The target is a hemerythrin-like domain-containing protein from Bacteroidales.

Target sequence: MRKNMKMADLLGADYRLLTVIYRLGIKLGFGEKTVEETCRESGVNCDTFLLIANVYATDGYVPTTEMMTAASAIGLVRYLHASHSYYLDHEIHDLSRIFEELLSSCAPMQRDVIMRFFDGYREEVENHFAYEENIVFPYVRSVAGGQKVEGYSMETFEENHNNIDEKLNDLRNIVMKYLPPVCDTVTAIKALSRLCTLEADLEKHTLIENSILIPMVNRLEGKCQ

Starting minibinder sequence: MSIKEKMEEIRRLLDKKELTTEDSHMSMALQFELEDQMPELSDEQKQEFKELKEYFRQRIKER

Folding the sequences together gives this model.
């Protein structure tokens, strides 16, 4: 991907990037503008955009030191924050409604155990994002401003970084393999499709944290006095 | 059912060659009952329960 590409061509090649521009606050209606022009007009660091876009577009993407040096830790945090809001306010909410519909024909015990499993997933996601919003992101902003906070580091974040993808995978397996036969098939396909889409997006979200944010902030920690 | 009996029943269900829908849901129901009784579990029972939850996760992942 290059800064001088037309934004329309980039988005046409990978429609998952529509979610990326949304979370970065880049508006549709950019005409024939390049990626660089569009980022500049939206107040987005173009190198940060390209880093994020490459994670989505390229399986096994490994950023160069040059790209990580040119990108913005603050811009990355804004993206991750926007992603958290979207997951909680839209994806999890919509999925809960789909599960209520799916399980409406089930015996009460079967409905209750699956819904309670889903509620446990929601709570774990909420706690995971709250830790990042309240502890990690403020730390990143401090380090980006040149001030390391005593008693915390990205090593601490890495040590405490839990994997929320596993519970989502477990939920998908429960629905796919152990769904009561009374459940409506079309509604089940809808639930599985949304779970798979959410799982894939959360994988990229986690990859951005582990492969970009952590190394980037580790470098910034080395520059703090 | 006692805490011990619930753990034994979960293990019995998970040890079956094929885990049916009913078996998986019964295992989940018993796991949630044990979660609600967590303050009543001894430290040894808490560790055993943690292992049973992981066993359940591995069974639902099997191909």
């Amino acid at each position: 991907m290059r800064k001088n590409m037309k934004m329309a061509d980039l988005l046409g090649a990978d429609y998952r990037l529509l979610t990326v521009i949304y979370r970065l606050g880049i508006k549709l209606g950019f005409g024939e503008k390049t990626v660089e022009e569009t980022c500049r007009e939206s107040g987005v660091n173009c190198d940060t955009f390209l880093l994020i876009a490459n994670v989505y577009a390229t399986d096994g993407y490994v950023p160069t030191t040059e790209m990580m040096t040119a990108a913005s830790a603050i811009g990355l945090v804004r993206y991750l924050h926007a992603s958290h809001s979207y997951y909680l306010d839209h994806e999890i909410h919509d999925l809960s409604r789909i599960f209520e519909e799916l399980l409406s024909s089930c015996a009460p015990m079967q409905r209750d155990v699956i819904m309670r499993f889903f509620d446990g997933y929601r709570e774990e996601v909420e706690n995971h994002f709250a830790y990042e919003e309240n502890i990690v992101f403020p730390y990143v902003r401090s380090v980006a401003g040149g001030q390391k906070v005593e008693g915390y580091s990205m090593e601490t974040f890495e040590e405490n970084h839990n994997n929320i993808d596993e519970k989502l995978n477990d939920l998908r397996n429960i629905v796919m393999k152990y769904l009561p036969p009374v459940c409506d098939t079309v509604t089940a396909i809808k639930a599985l499709s949304r779970l798979c889409t959410l799982e894939a997006d959360l994988e990229k979200h986690t990859l951005i944290e582990n492969s970009i944010l952590i190394p980037m902030v580790n470098r910034l920690e080395g520059k703090c006095q | 059912m006692s805490i011990k009996e619930k753990m034994e029943e979960i293990r019995r269900l998970l040890d079956k060659k094929e885990l049916t829908t009913e078996d998986s849901h019964m295992s989940m129901a018993l796991q949630f009952e044990l979660e609600d009784q967590m303050p009543e579990l001894s430290d040894e029972q808490k560790q055993e329960f943690k292992e049973l939850k992981e066993y359940f996760r591995q069974r639902i992942k099997e191909r």

All structures and outcomes here come from computational prediction, and none has been measured in an experiment.

## Mutant 1

Do the binder mutations Leu19→Trp and Met28→Val together hurt or help binding?

They are predicted to hurt it severely. In the starting design, loop residue Leu19 rests against the target's Tyr178, and Met28 in helix 2 covers a hydrophobic patch formed by the target's Val113, Phe117 and Ile174. The mutant cannot be placed reliably on the target, so its contacts are unknown. Valine may be too short or tryptophan too bulky, but their effects cannot be separated. The starting design remains the reference, the best design so far, on which each new mutant is built.

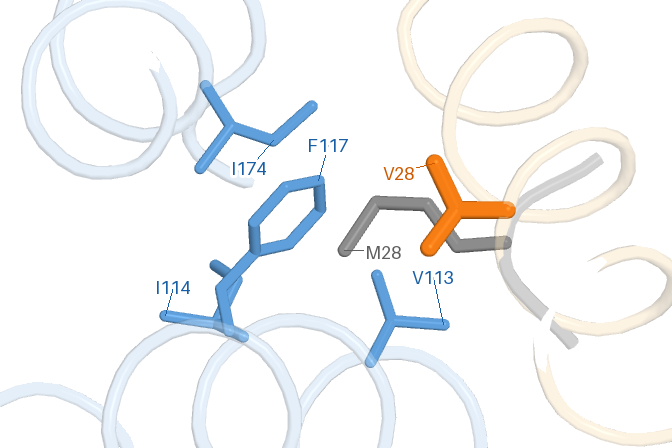
Met28→Val beside the target's Val113, Ile114, Phe117 and Ile174, with the old side chain gray, the new one orange and target residues blue. Here and below, any dashes link polar atoms that lie close in one sampled model; the text goes by what most predictions agree on, which may be fewer bonds.

## Mutant 2

How is Phe56→Trp expected to bind relative to the reference?

Binding is likely improved. Phe56, in binder helix 3, makes no consistent contact with the target, whereas tryptophan reaches the target's Phe117, Asp170 and Ile174. The larger ring probably spans a gap that phenylalanine leaves open. Elsewhere, the binder's Ile60 loses contact with the target's Ile174, and the binder's His25 gains the target's Ile114. This mutant becomes the reference.

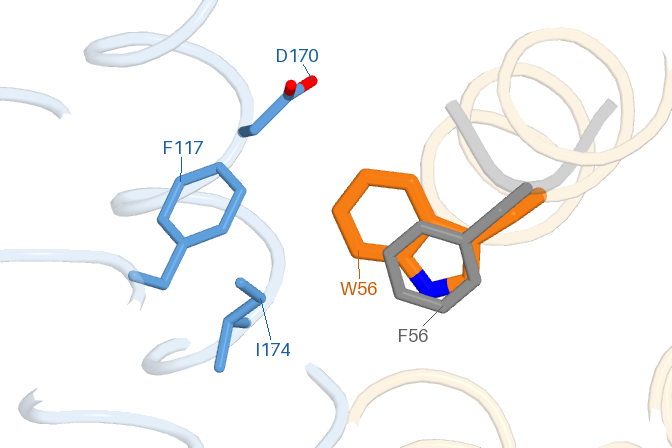
Phe56→Trp with the target's Phe117, Asp170 and Ile174.

## Mutant 3

What is the expected affinity change for Leu19→Phe?

None to speak of. Both side chains lie against the target's Tyr178, and an aromatic ring in this binder loop seems to offer nothing beyond leucine's hydrophobic contact. Leu19 stays.

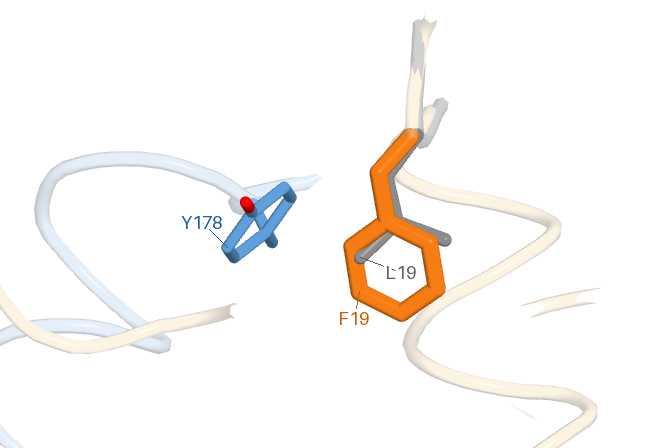
Leu19→Phe next to the target's Tyr178.

## Mutant 4

Would His25→Leu make the binder better?

Probably, yes, according to the prediction. His25, in helix 2, touches the target's Met109, Gln110, Ile114 and Pro180 and hydrogen-bonds to the backbone of its Tyr178. Leucine keeps Gln110, Ile114 and Pro180 but gives up Met109 and the hydrogen bond. This largely nonpolar site may prefer leucine because burying a polar ring costs more than the bond repays. Leu25 is carried forward.

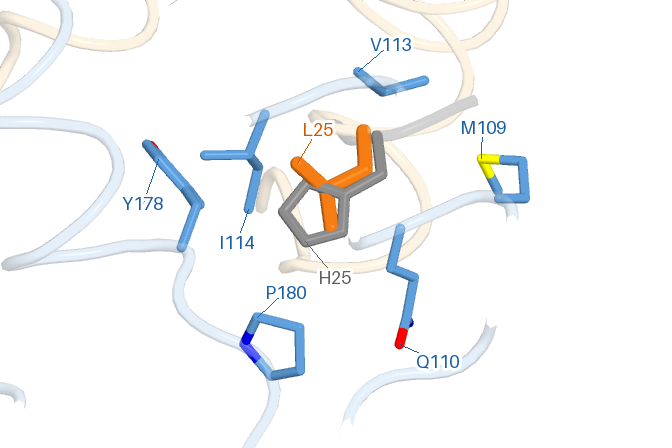
His25→Leu among the target's Met109, Gln110, Val113, Ile114, Tyr178 and Pro180.

## Mutant 5

In what direction, if any, would Leu19→Glu with Arg57→Phe move binding?

Sharply downward, as modelled. In the reference, Arg57 in helix 3 lies along the target's Glu166 and Asp170 and forms a salt bridge with the latter, while the binder's Leu19 meets the target's Tyr178. No trustworthy arrangement emerges for the mutant complex. Removing a positive charge beside acidic residues could be costly, as could putting a charge in place of a hydrophobic contact, but neither mutation is tested alone. Both are dropped.

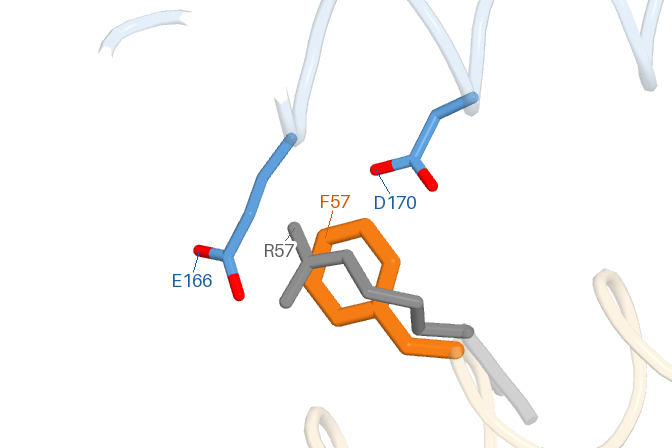
Arg57→Phe near the target's Glu166 and Asp170, with the mutant overlaid on the reference's pose.

## Mutant 6

Does Met38→Ile hurt or help binding?

Neither, by this prediction. Position 38 is in binder helix 2, but neither methionine nor isoleucine holds a lasting contact with the target there, which probably explains the indifference. The reference keeps Met38.

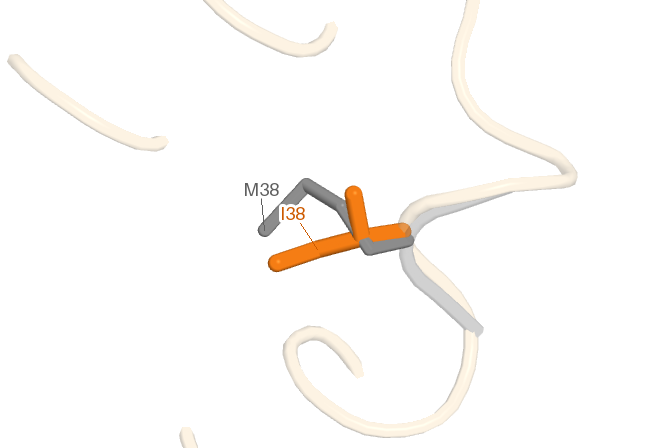
Met38→Ile, with no target residue near enough to be drawn.

## Mutant 7

What binding outcome is expected for Glu62→Leu against the reference?

The two are likely comparable. Glu62, in the loop at the binder's end, makes a backbone hydrogen bond with the target's Lys177. Leucine instead settles against the target's Asn173, Met176 and Lys177. Hydrogen bonds involving backbone atoms also appear from the binder's Thr21 and Arg59 to the target's Tyr178 and Lys177, respectively. The contacts do not explain why this brings no gain, and Glu62 stays.

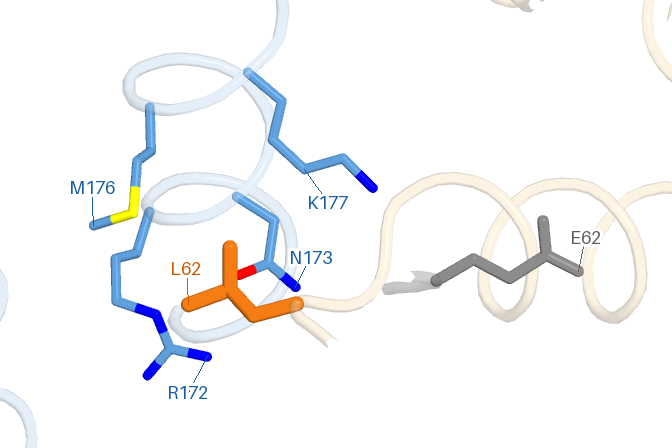
Glu62→Leu with the target's Arg172, Asn173, Met176 and Lys177, the old binder overlaid on the new pose.

## Mutant 8

What change in affinity is expected from Met26→Asn?

Essentially none. Either side chain at this helix 2 position only grazes the target's Met109, so exchanging a hydrophobic residue for a small polar one probably disturbs little. The mutation is not kept.

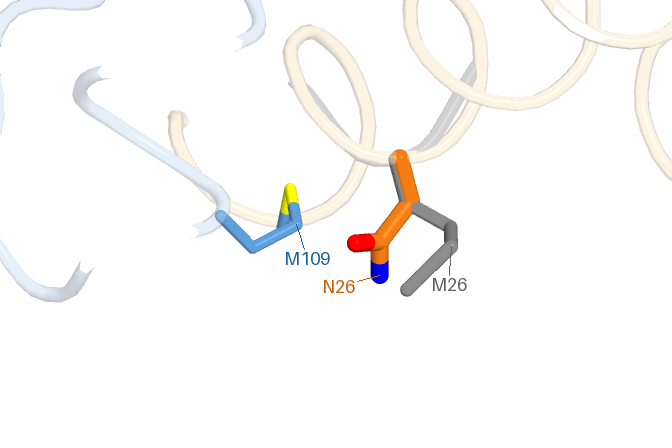
Met26→Asn near the target's Met109.

## Mutant 9

Would Lys61→Trp give a better binder?

Probably not; predicted binding looks unchanged. Lys61, in helix 3, has a backbone hydrogen bond with the target's Lys177. Tryptophan instead lies against the target's Glu166 and Asn169 and hydrogen-bonds to its Asp170. The binder's Thr21 gains a bond to the backbone of the target's Tyr178, while the binder's Ile60 loses the target's Asn173. These gains and losses may cancel, and Lys61 remains.

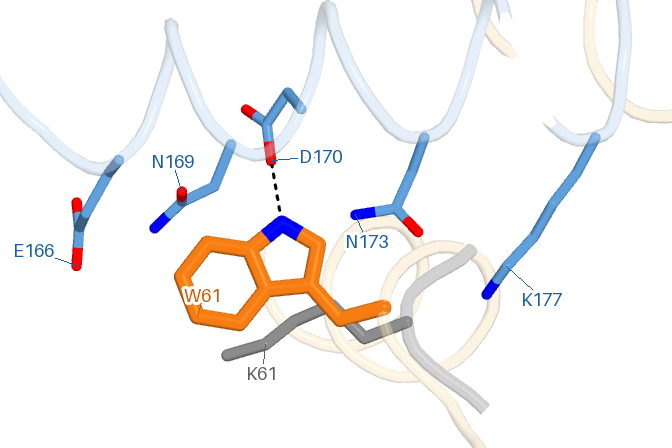
Lys61→Trp with the target's Glu166, Asn169, Asp170, Asn173 and Lys177.

## Mutant 10

Which way, if at all, would Met28→Val with Glu35→Ile shift binding?

Far downward, in the prediction. Both positions lie in helix 2. Val28 still meets the target's Val113 and Phe117 but falls short of its Ile174, which methionine reaches. Position 35 only brushes the target's Arg116, before and after.

Poorer coverage of the hydrophobic patch is a plausible cause and would also fit mutant 1. However, Met28→Val is never tried alone, and losing a negative charge near the target's Arg116 may matter too. Both new residues are also β-branched, a shape that helices tend to disfavor. The reference stands.

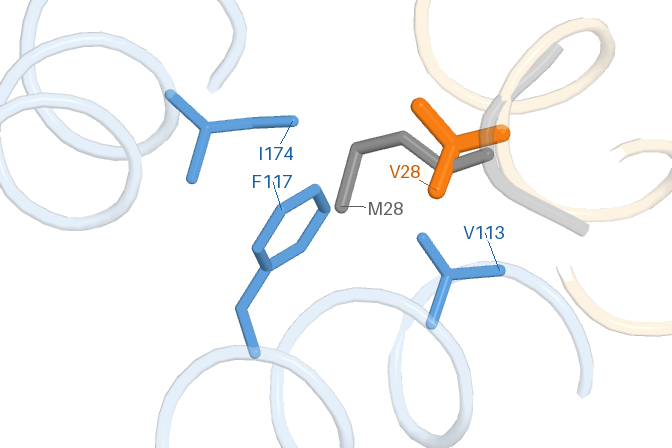
Met28→Val with the target's Val113, Phe117 and Ile174.

## Mutant 11

Does Trp56→Phe help binding or hurt it?

It hurts predicted binding. Restoring phenylalanine in helix 3 removes this position's contacts with the target's Phe117, Asp170 and Ile174. The binder's Ile60 regains the target's Ile174, and the binder's Thr21 bonds to the backbone of the target's Tyr178, but these apparently do not compensate. The result mirrors mutant 2, now with Leu25 in the binder, and Trp56 is retained.

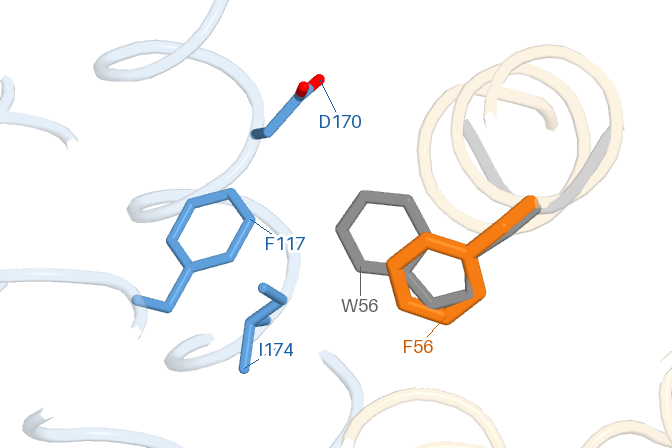
Trp56→Phe beside the target's Phe117, Asp170 and Ile174.

## Mutant 12

Relative to the reference, what binding is expected with Ser24→Val and Ala29→Arg?

It is likely improved. Both mutations are in helix 2. Valine, like serine, sits against the target's Tyr178, but offers the ring more nonpolar surface. Ala29 scarcely reaches the target's Met109 and Val113, whereas arginine lies against both, presumably using the hydrocarbon part of its long side chain.

The binder's Thr21 also bonds to the backbone of the target's Tyr178, although that bond appears in unchanged and impaired mutants too. Either mutation or both could supply the gain, and the pair enters the reference.

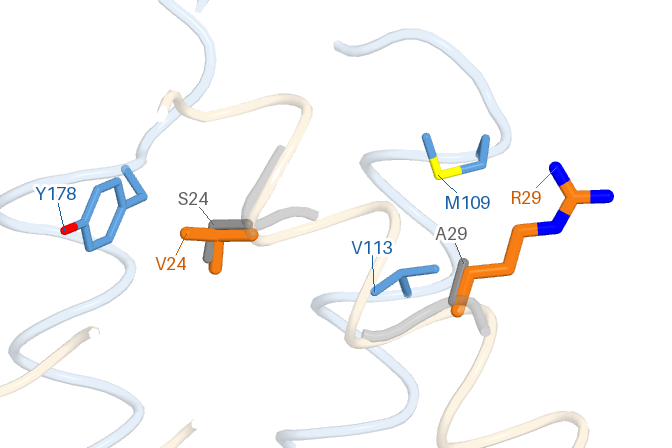
Ser24→Val and Ala29→Arg with the target's Met109, Val113 and Tyr178.

## Mutant 13

How is affinity expected to change with Ile60→Val?

Hardly at all. The shorter side chain in helix 3 loses the target's Asp170 but still touches its Asn173 and Tyr178, and the backbone hydrogen bond with its Lys177 persists. Isoleucine's extra carbon seems to contribute little. With no gain from the mutation, Ile60 stays.

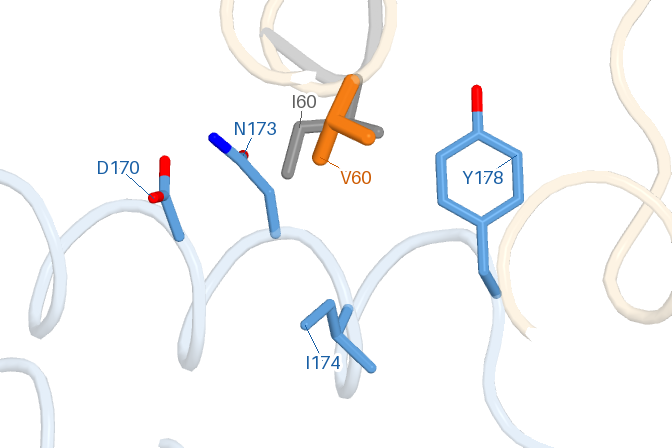
Ile60→Val among the target's Asp170, Asn173, Ile174 and Tyr178.

## Mutant 14

Would Phe32→Gln improve the binder?

Probably not; modelled binding looks worse. Phe32, in helix 2, presses against the target's Val113, Arg116 and Phe117. Glutamine still touches Val113 and Arg116 and adds hydrogen bonds involving backbone atoms with both, but it loses Phe117. The polar bonds seem a poor exchange for an aromatic ring on this hydrophobic surface. Phe32 is kept.

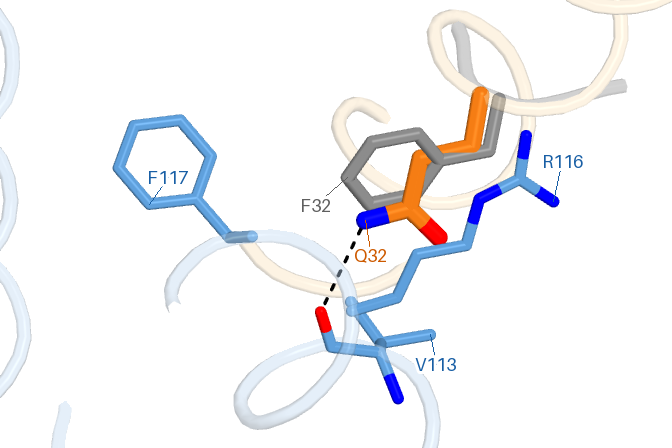
Phe32→Gln with the target's Val113, Arg116 and Phe117.

## Mutant 15

In what direction, if any, would Glu22→Asn move binding?

In neither; predicted binding stays put. Glu22, in helix 2, skims the target's Met109 and Gln110, and asparagine skims only Met109. The position is probably too peripheral for its charge to matter much, and the reference is unchanged.

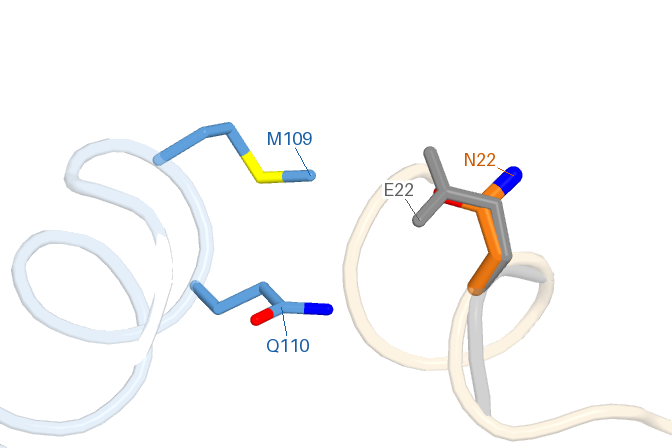
Glu22→Asn near the target's Met109 and Gln110.

## The resulting design

The best design overall is mutant 12, which carries Ser24→Val, His25→Leu, Ala29→Arg and Phe56→Trp. It is predicted to bind far better than the starting design, and its interface is modelled with confidence.

Final sequence: MSIKEKMEEIRRLLDKKELTTEDVLMSMRLQFELEDQMPELSDEQKQEFKELKEYWRQRIKER

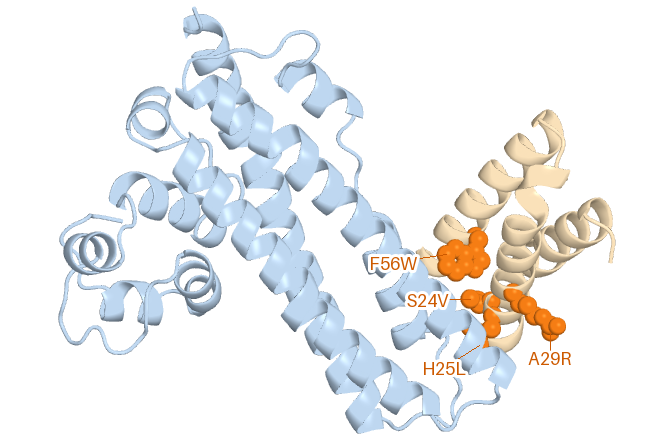
The whole final complex, with the target pale blue, the binder pale orange and the side chains that differ from the start as orange spheres.

## What this target wants

The predictions favor large hydrophobic side chains over the target's Val113, Phe117 and Ile174. Single mutations give the clearest evidence: tryptophan outperforms phenylalanine at binder position 56, and phenylalanine outperforms glutamine at 32. Methionine's reach at 28 probably matters too. Beside the target's Ile114 and Pro180, binder position 25 does better with leucine than histidine, even at the cost of a hydrogen bond.

Around this core, the binder's Val24 and Arg29 are favored as a pair. The target's Tyr178 accepts leucine or phenylalanine at binder position 19, and isoleucine or valine at 60. The final model also matches charges, pairing the binder's Arg57 with the target's Glu166 and Asp170, and the binder's Asp36 with the target's Arg116, though no mutant isolates these salt bridges.

The predictions argue against shrinking the ring at binder position 56, replacing the ring at 32 with glutamine, combining Val28 with Trp19 or Ile35, and combining Glu19 with Phe57. The mutations tried at 22, 26, 38, 61 and 62 make little difference even when they add contacts, so the predictions favor filling the central hydrophobic surface over extending the edges.